The target is a polymerase nucleotidyl transferase domain-containing protein, modelled with this sequence: MERIAYFKSPERFVREMKEHIYKVVKEFEIYIFGSAVRGDYSPGLSDIDVAIVSDEFKDRDKKLQVYDLLFEKYFHTPFEFHILTKRQWEFYRRFIGDDLVKV

The starting design is a 90-residue minibinder: MTNRERLAALRRQSLADQRELKRQVAEVRRRNARNPRVQLYLDQVLEQIDSSIDDVLAFIRFGPPRKVHSAEKQARQVVRTLEKFIRRLA

Structure prediction before any mutation:
């Protein structure tokens, strides 16, 4: 699949990710942020940032499981995954501002 | 190079990256010595550096060795993200 296809409709792929994540995490939020939301991306160079947010990630094993499942399926895609507790996400929000979409 | 050797090398690199990121934070502190808002922000950056590198190190230590390429990708992504946090103030 060409890189541009991921940038044109990233939410479709993120909805697919949610189905996989629910197998491990009971409660979480997921966001797309950065240049993919602003629309100022370069498909050959940019990444699509995805934040998965839950305090269940205070459990290290759950964080590792989600990293493992996402990287296995989406390794060769422009997606970059940020697996975060709510405290880590609060810090990220300072940089993201309004350039985010909840999926 | 074996997956075990690659993981050992990645662990050493991640610890070196942690030290370099902290050196960069120290530089920004010196440039902004009289700005308490920047100093408070940099304390939060240090917390993020330590928590994020701990996540990388855990994936290296407790992840399956066959997933070494995922650990390498995660480590690169984490360092890149932390550099962006520091660079915001440069």
């Amino acid at each position: 699949m060409e890189r541009i296809a991921y940038f044109k409709s990233p939410e479709r792929f993120v909805r697919e990710m949610k189905e996989h994540i629910y197998k491990v995490v009971k409660e979480f939020e997921i966001y797309i942020f950065g240049s993919a939301v602003r629309g100022d991306y370069s498909p050959g160079l940019s990444d699509i940032d995805v934040a998965i947010v839950s305090d269940e990630f205070k459990d290290r094993d759950k964080k590792l499981q989600v990293y493992d499942l996402l990287f296995e399926k989406y390794f060769h895609t422009p997606f970059e995954f940020h697996i975060l507790t709510k405290r880590q996400w609060e810090f990220y929000r300072r940089f993201i501002g309004d350039d985010l979409v909840k999926v | 190079m074996t997956n075990r050797e690659r993981l050992a090398a990645l662990r050493r690199q991640s610890l070196a990256d942690q030290r370099e990121l902290k050196r960069q934070v120290a530089e920004v502190r010196r440039r902004n010595a009289r700005n308490p808002r920047v100093q408070l922000y940099l304390d939060q950056v240090l917390e993020q550096i330590d928590s994020s590198i701990d996540d990388v190190l855990a994936f290296i230590r407790f992840g399956p060795p066959r997933k070494v390429h995922s650990a390498e990708k995660q480590a690169r992504q984490v360092v890149r993200t932390l550099e962006k946090f520091i660079r915001r103030l440069a």

The site on the target is largely helical. One stretch presents L64, Y67, F71 and the loop residue F75, bordered by the charged R60, K63, D68 and E72. Another presents F91, Y92 and F95 beside R87, Q88 and R94. A strand bearing E80, F81 and H82 and a loop bearing D47 also contribute. The binder meets this surface with its second and third helices and the loop between them.

All structures and effects described here are computational predictions, and no binding was measured. Each step substitutes binder residues in the working design, the best variant so far, and is judged against it. Only improvements are carried forward.

Carrying Q44→T, the binder is predicted to bind like the working design. In helix 2, glutamine lies against the target's F91 and hydrogen-bonds to its R94. The shorter threonine keeps only the ring contact, and binder Q77 also loses its hydrogen bond to the backbone of target F81. Neither bond appears essential.

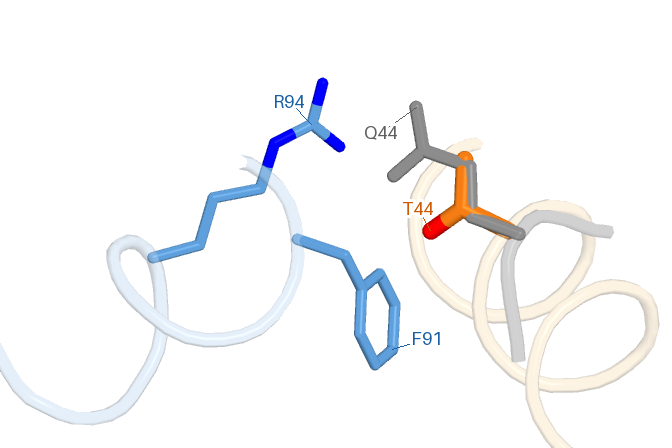
Q44→T beside target F91 and R94, with the old side chain in gray, the new one in orange and target residues in blue. Throughout, dashed lines are the polar contacts of just the one model drawn; the description keeps to bonds found in a majority of the models.

The pair Y41→G and F85→H probably gives a worse binder, according to the prediction. Glycine removes the helix 2 ring that rests on target F91 and F95, and only grazes its R94. In helix 3, histidine retains target Y92 and F95 but loses F91. Poorer coverage of this aromatic patch is a plausible cause, despite new contacts elsewhere, but the two substitutions cannot be separated.

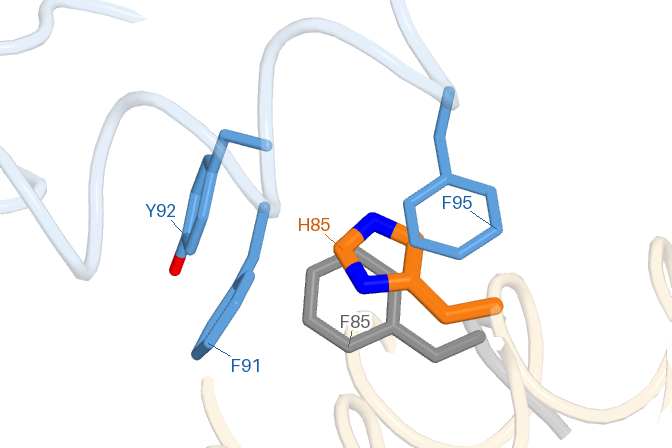
F85→H with target F91, Y92 and F95.

E47→D with F85→L may render the binder far less potent in predicted binding. Aspartate, a methylene shorter than glutamate, loses the salt bridge from helix 2 to target R87. Leucine still meets target F91 and F95 but no longer reaches Y92. Either loss could be responsible, and the contacts gained by other residues do not appear to compensate.

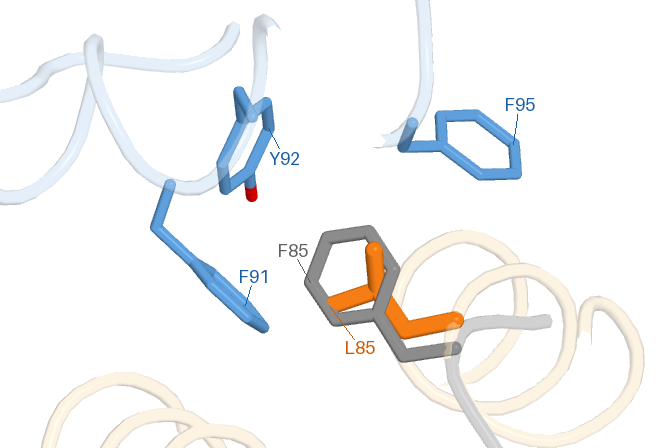
F85→L with target F91, Y92 and F95.

With D55→S and K73→H, the binder is expected to bind far worse than the working design. Binder D55, in helix 2, forms a salt bridge with target K63, while binder K73, in helix 3, lies along target F75 and hydrogen-bonds to its backbone. The variant cannot be placed reliably on the target, so its new contacts are unknown, as is each substitution's share of the decline.

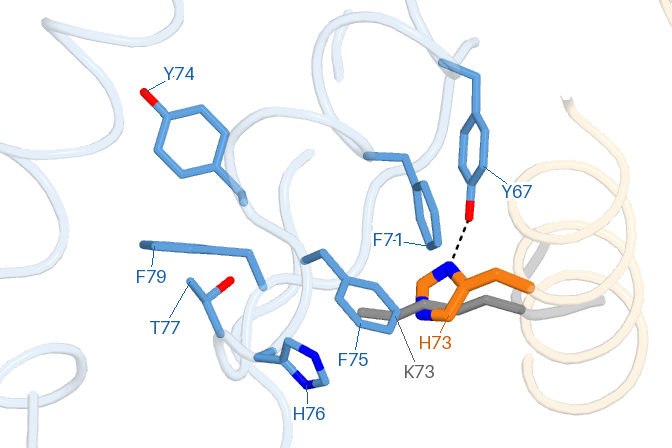
K73→H amid target residues including F71, Y74, F75 and T77.

F59→V is modelled as a probably neutral change. Valine preserves the contacts from helix 2 to target L64 and Y67, and binder K73 gains one with target F71. A smaller hydrophobic side chain seems sufficient here, though the working design keeps its phenylalanine.

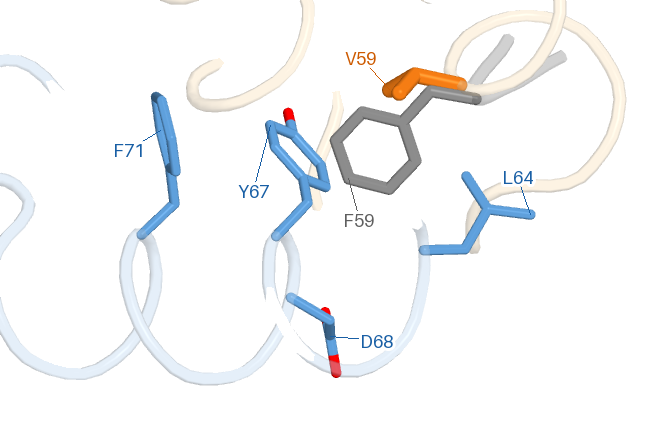
F59→V with target L64, Y67, D68 and F71.

D55→Q may weaken predicted binding relative to the working design. Glutamine still lies against target K63 and adds a contact with its Y67, but a neutral amide cannot form the salt bridge. Because this substitution is made alone, it suggests that the negative charge matters more than the added contact.

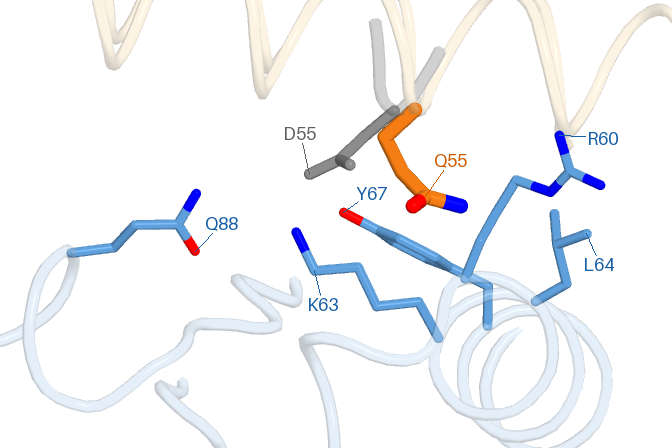
D55→Q with target R60, K63, L64, Y67 and Q88.

Carrying T81→W and F85→Y in helix 3, the binder is computed to bind worse. Tryptophan keeps threonine's contacts with target H82 and Y92, reaches its F33 and F95, and hydrogen-bonds to Y92. However, the new tyrosine loses target Y92, and binder Y41 loses target F91. The enlarged side chains, a helical turn apart, may compete for the same patch, so that gains at one position cost its neighbours.

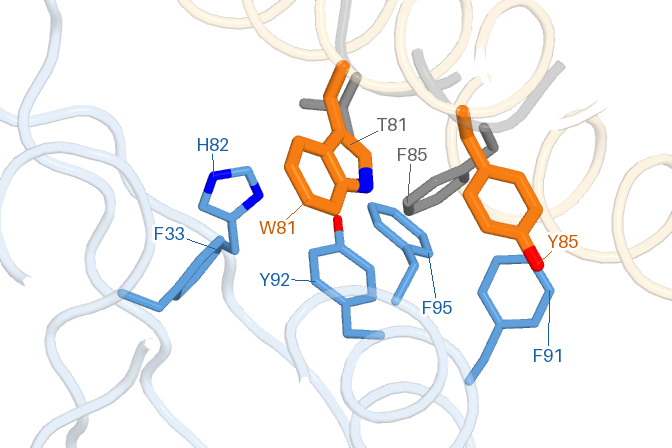
T81→W and F85→Y with target F33, H82, F91, Y92 and F95.

For Q44→G, the prediction points to a better binder. Glycine gives up the hydrogen bond to target R94 and most of the contact with its F91, and binder Q77 loses its backbone hydrogen bond. These losses do not explain the gain, although removing a side chain might let helix 2 settle more comfortably beside the target's ring. This variant becomes the working design.

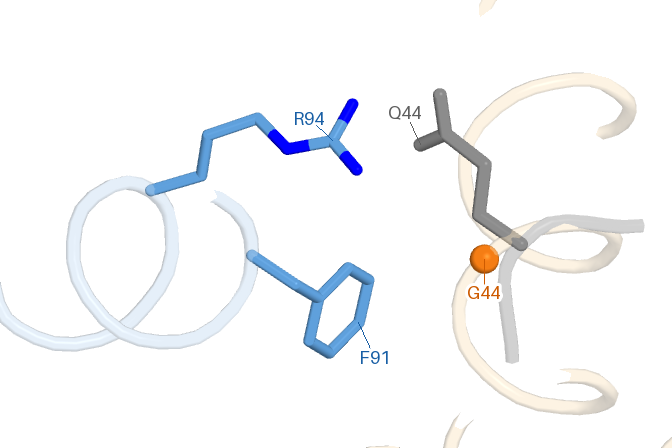
Q44→G with target F91 and R94.

L40→E together with R80→K may make the binder more potent, as modelled. Neither leucine nor glutamate at position 40 has a persistent contact with the target, and lysine in helix 3 forms the same salt bridges as arginine, to target D47 and E80. The contacts thus reveal neither the cause nor the substitution responsible. Both are carried forward.

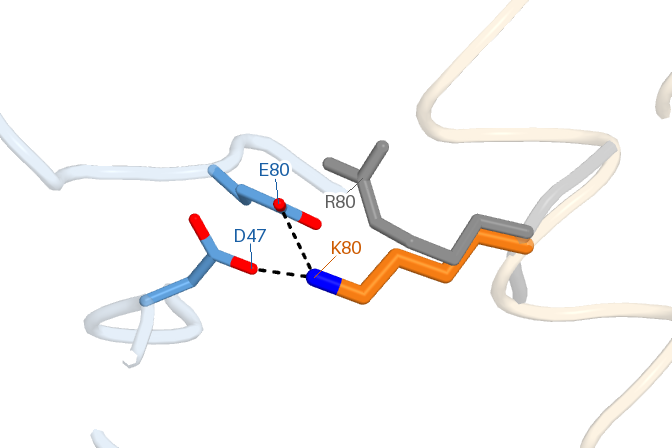
R80→K with target D47 and E80.

Bearing Q74→L, the binder is predicted to bind better than the working design. This helix 3 position sits against target Y67 and F71 before and after the substitution. With the partners unchanged, the likely difference is chemical: leucine offers the rings a nonpolar surface and avoids the cost of shielding a polar amide from water. The leucine is retained.

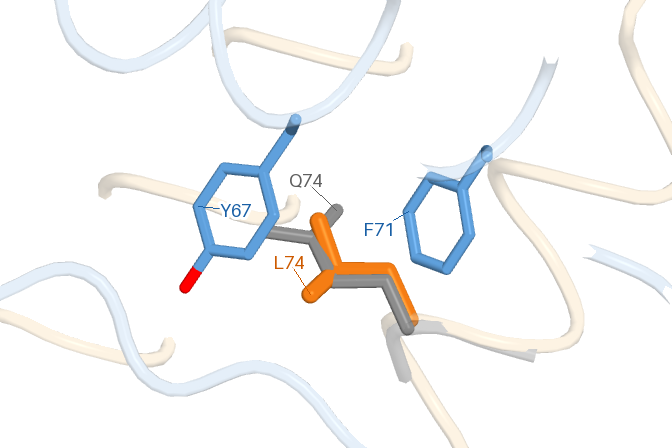
Q74→L with target Y67 and F71.

F62→L is probably neutral for computed binding. Phenylalanine, at the end of helix 2, rests on target L64, whereas leucine only brushes that residue and target D61. The ring's contact seems to contribute little at this step, and the working design is unchanged.

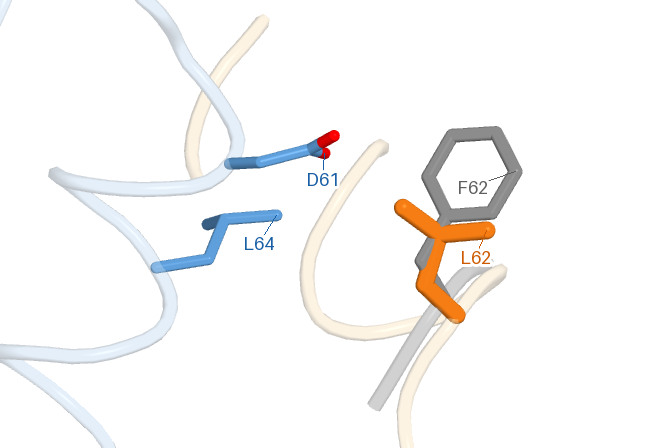
F62→L with target D61 and L64.

K67→N and Q77→I may leave predicted potency about where it is. In the binder's loop, asparagine replaces the salt bridge to target D68 with a hydrogen bond. In helix 3, isoleucine stays against target E80 but cannot hydrogen-bond to the backbone of its F81, as glutamine again does in the working design. Both changes seem tolerated, unless their effects cancel, and neither is kept.

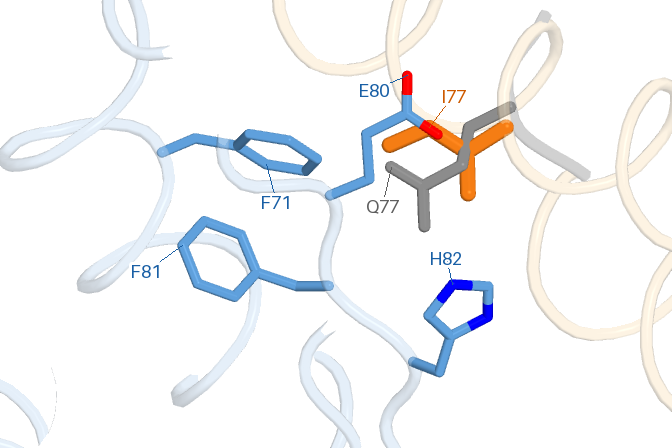
Q77→I with target F71, E80, F81 and H82.

With Y41→L and G63→I, the binder is expected to bind better. Leucine lies against target R94, where tyrosine meets F91, and the isoleucine in the loop only skims target D68. Nearby, binder F59 gains target F71 and binder F62 gains target Q65 and D68, while binder K67 fits less closely against D68. The end of helix 2 may be seated better, but neither substitution can be credited alone. Both enter the working design.

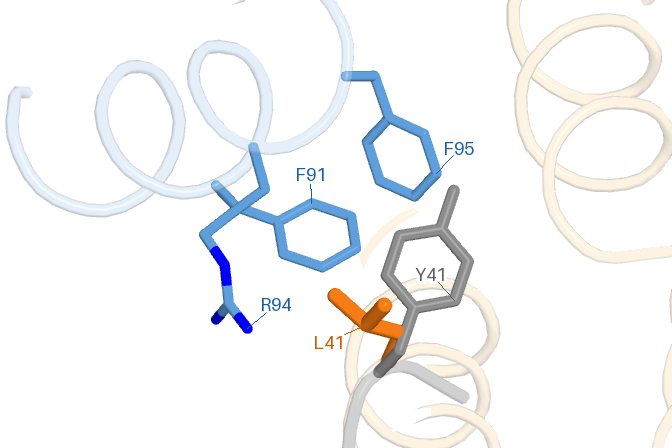
Y41→L with target F91, R94 and F95.

The combination of G44→I and K67→Y is modelled as a probably worse binder. Isoleucine restores contact with target F91, while tyrosine forfeits lysine's salt bridges to target D68 and E72 and finds no stable partner. Losing these polar interactions could account for the decline. So could renewed bulk at position 44, where glycine has already outperformed glutamine.

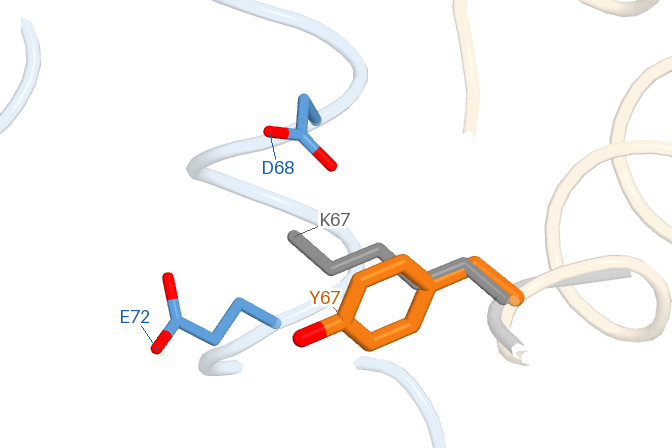
K67→Y with target D68 and E72.

D54→E may leave the binder equally potent, by the prediction. Aspartate in helix 2 scarcely reaches target R60, and the longer glutamate forms a salt bridge with it. That arginine already pairs with binder D55, which may be why another acidic partner adds little. The substitution is not retained.

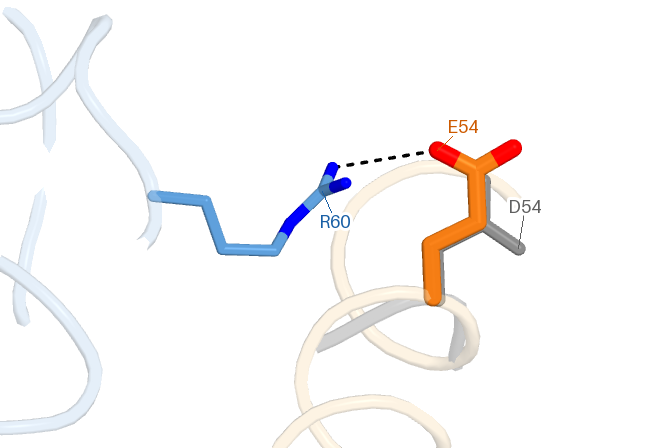
D54→E with target R60.

Carrying D55→E, the binder is computed to bind much as the working design does. Aspartate at this stage pairs with target R60 and K63. Glutamate keeps the bridge to K63, loses that to R60 and hydrogen-bonds to target Y67. Set beside the poorer result for the similarly sized glutamine, this suggests that charge matters more than length. Aspartate stays.

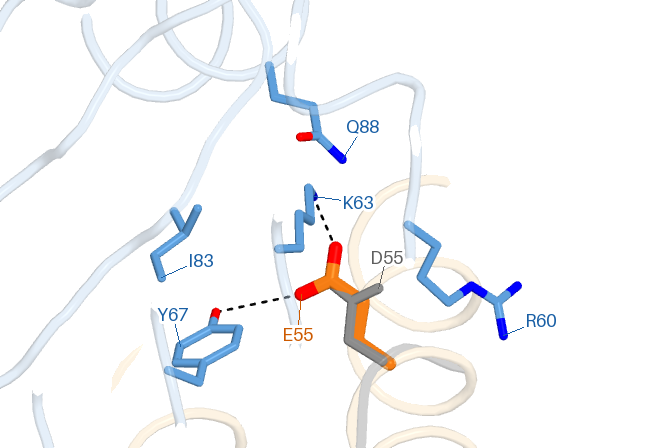
D55→E with target residues including R60, K63 and Y67.

For F62→W, the prediction is of a probably neutral change. Tryptophan meets the same target residues as phenylalanine now does, namely L64, Q65 and D68. Neither a larger ring nor the earlier leucine shifts the outcome, so the position appears tolerant of hydrophobic side chains of different sizes. Phenylalanine remains.

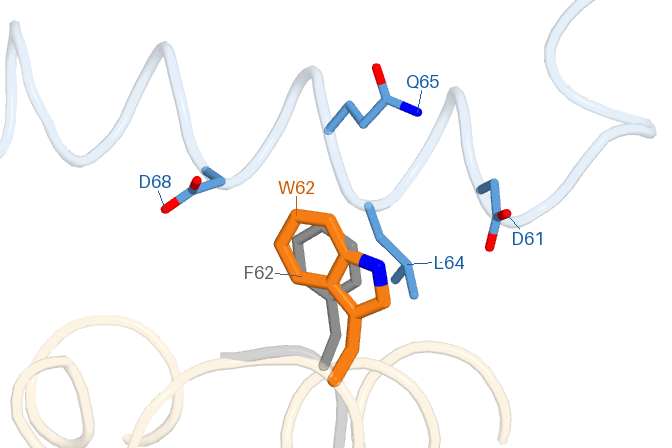
F62→W with target D61, L64, Q65 and D68.

R88→W may render the binder about as potent as the working design in modelled binding. Near the end of helix 3, arginine lies against target F95 and hydrogen-bonds to its backbone. Tryptophan keeps only the packing, and binder Q77 loses its bond to target F81. These hydrogen bonds may be dispensable, or the broad ring may offset their loss. The substitution is not adopted.

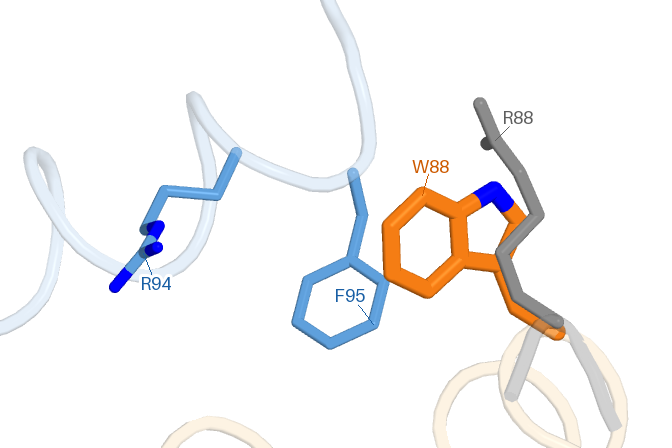
R88→W with target R94 and F95.

The best design overall carries L40→E, Y41→L, Q44→G, G63→I, Q74→L and R80→K. Its interface is modelled with confidence, and it is predicted to bind far better than the starting design.

Its sequence is: MTNRERLAALRRQSLADQRELKRQVAEVRRRNARNPRVQELLDGVLEQIDSSIDDVLAFIRFIPPRKVHSAEKLARQVVKTLEKFIRRLA

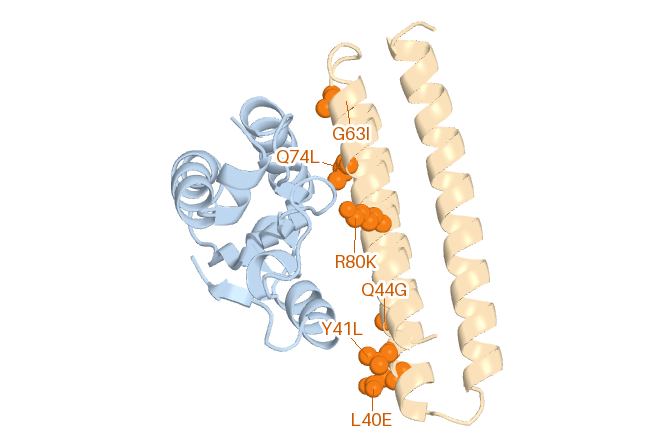
The whole final complex, with the target in pale blue, the binder in pale orange and the side chains that differ from the start as orange spheres.

The predictions favor a binder that covers both aromatic patches of this target with nonpolar side chains. Binder L74 and F59 cover target Y67 and F71, with leucine preferred to glutamine at position 74, while positions 59 and 62 accept hydrophobic residues of varied size. Binder F85, supported by V45, T81 and L89, covers target F91, Y92 and F95. Beside that patch, glycine is the best residue tried at position 44, and leucine at 41 is favored in company with isoleucine at 63.

Around these patches, the predictions favor complementary charges, most clearly an acid at binder position 55 facing target K63. The best design also pairs its E47 with target R87, its K67 with target D68 and E72, and its K80 with target D47 and E80, and holds its K73 against target F75, although no step isolates these residues. The predictions argue against neutralizing position 55 and, on the evidence of paired substitutions only, against replacing F85, greatly enlarging T81, shortening E47, exchanging K73 or leaving position 67 without a polar partner. An added contact or a larger ring is not in itself a reason to expect tighter binding.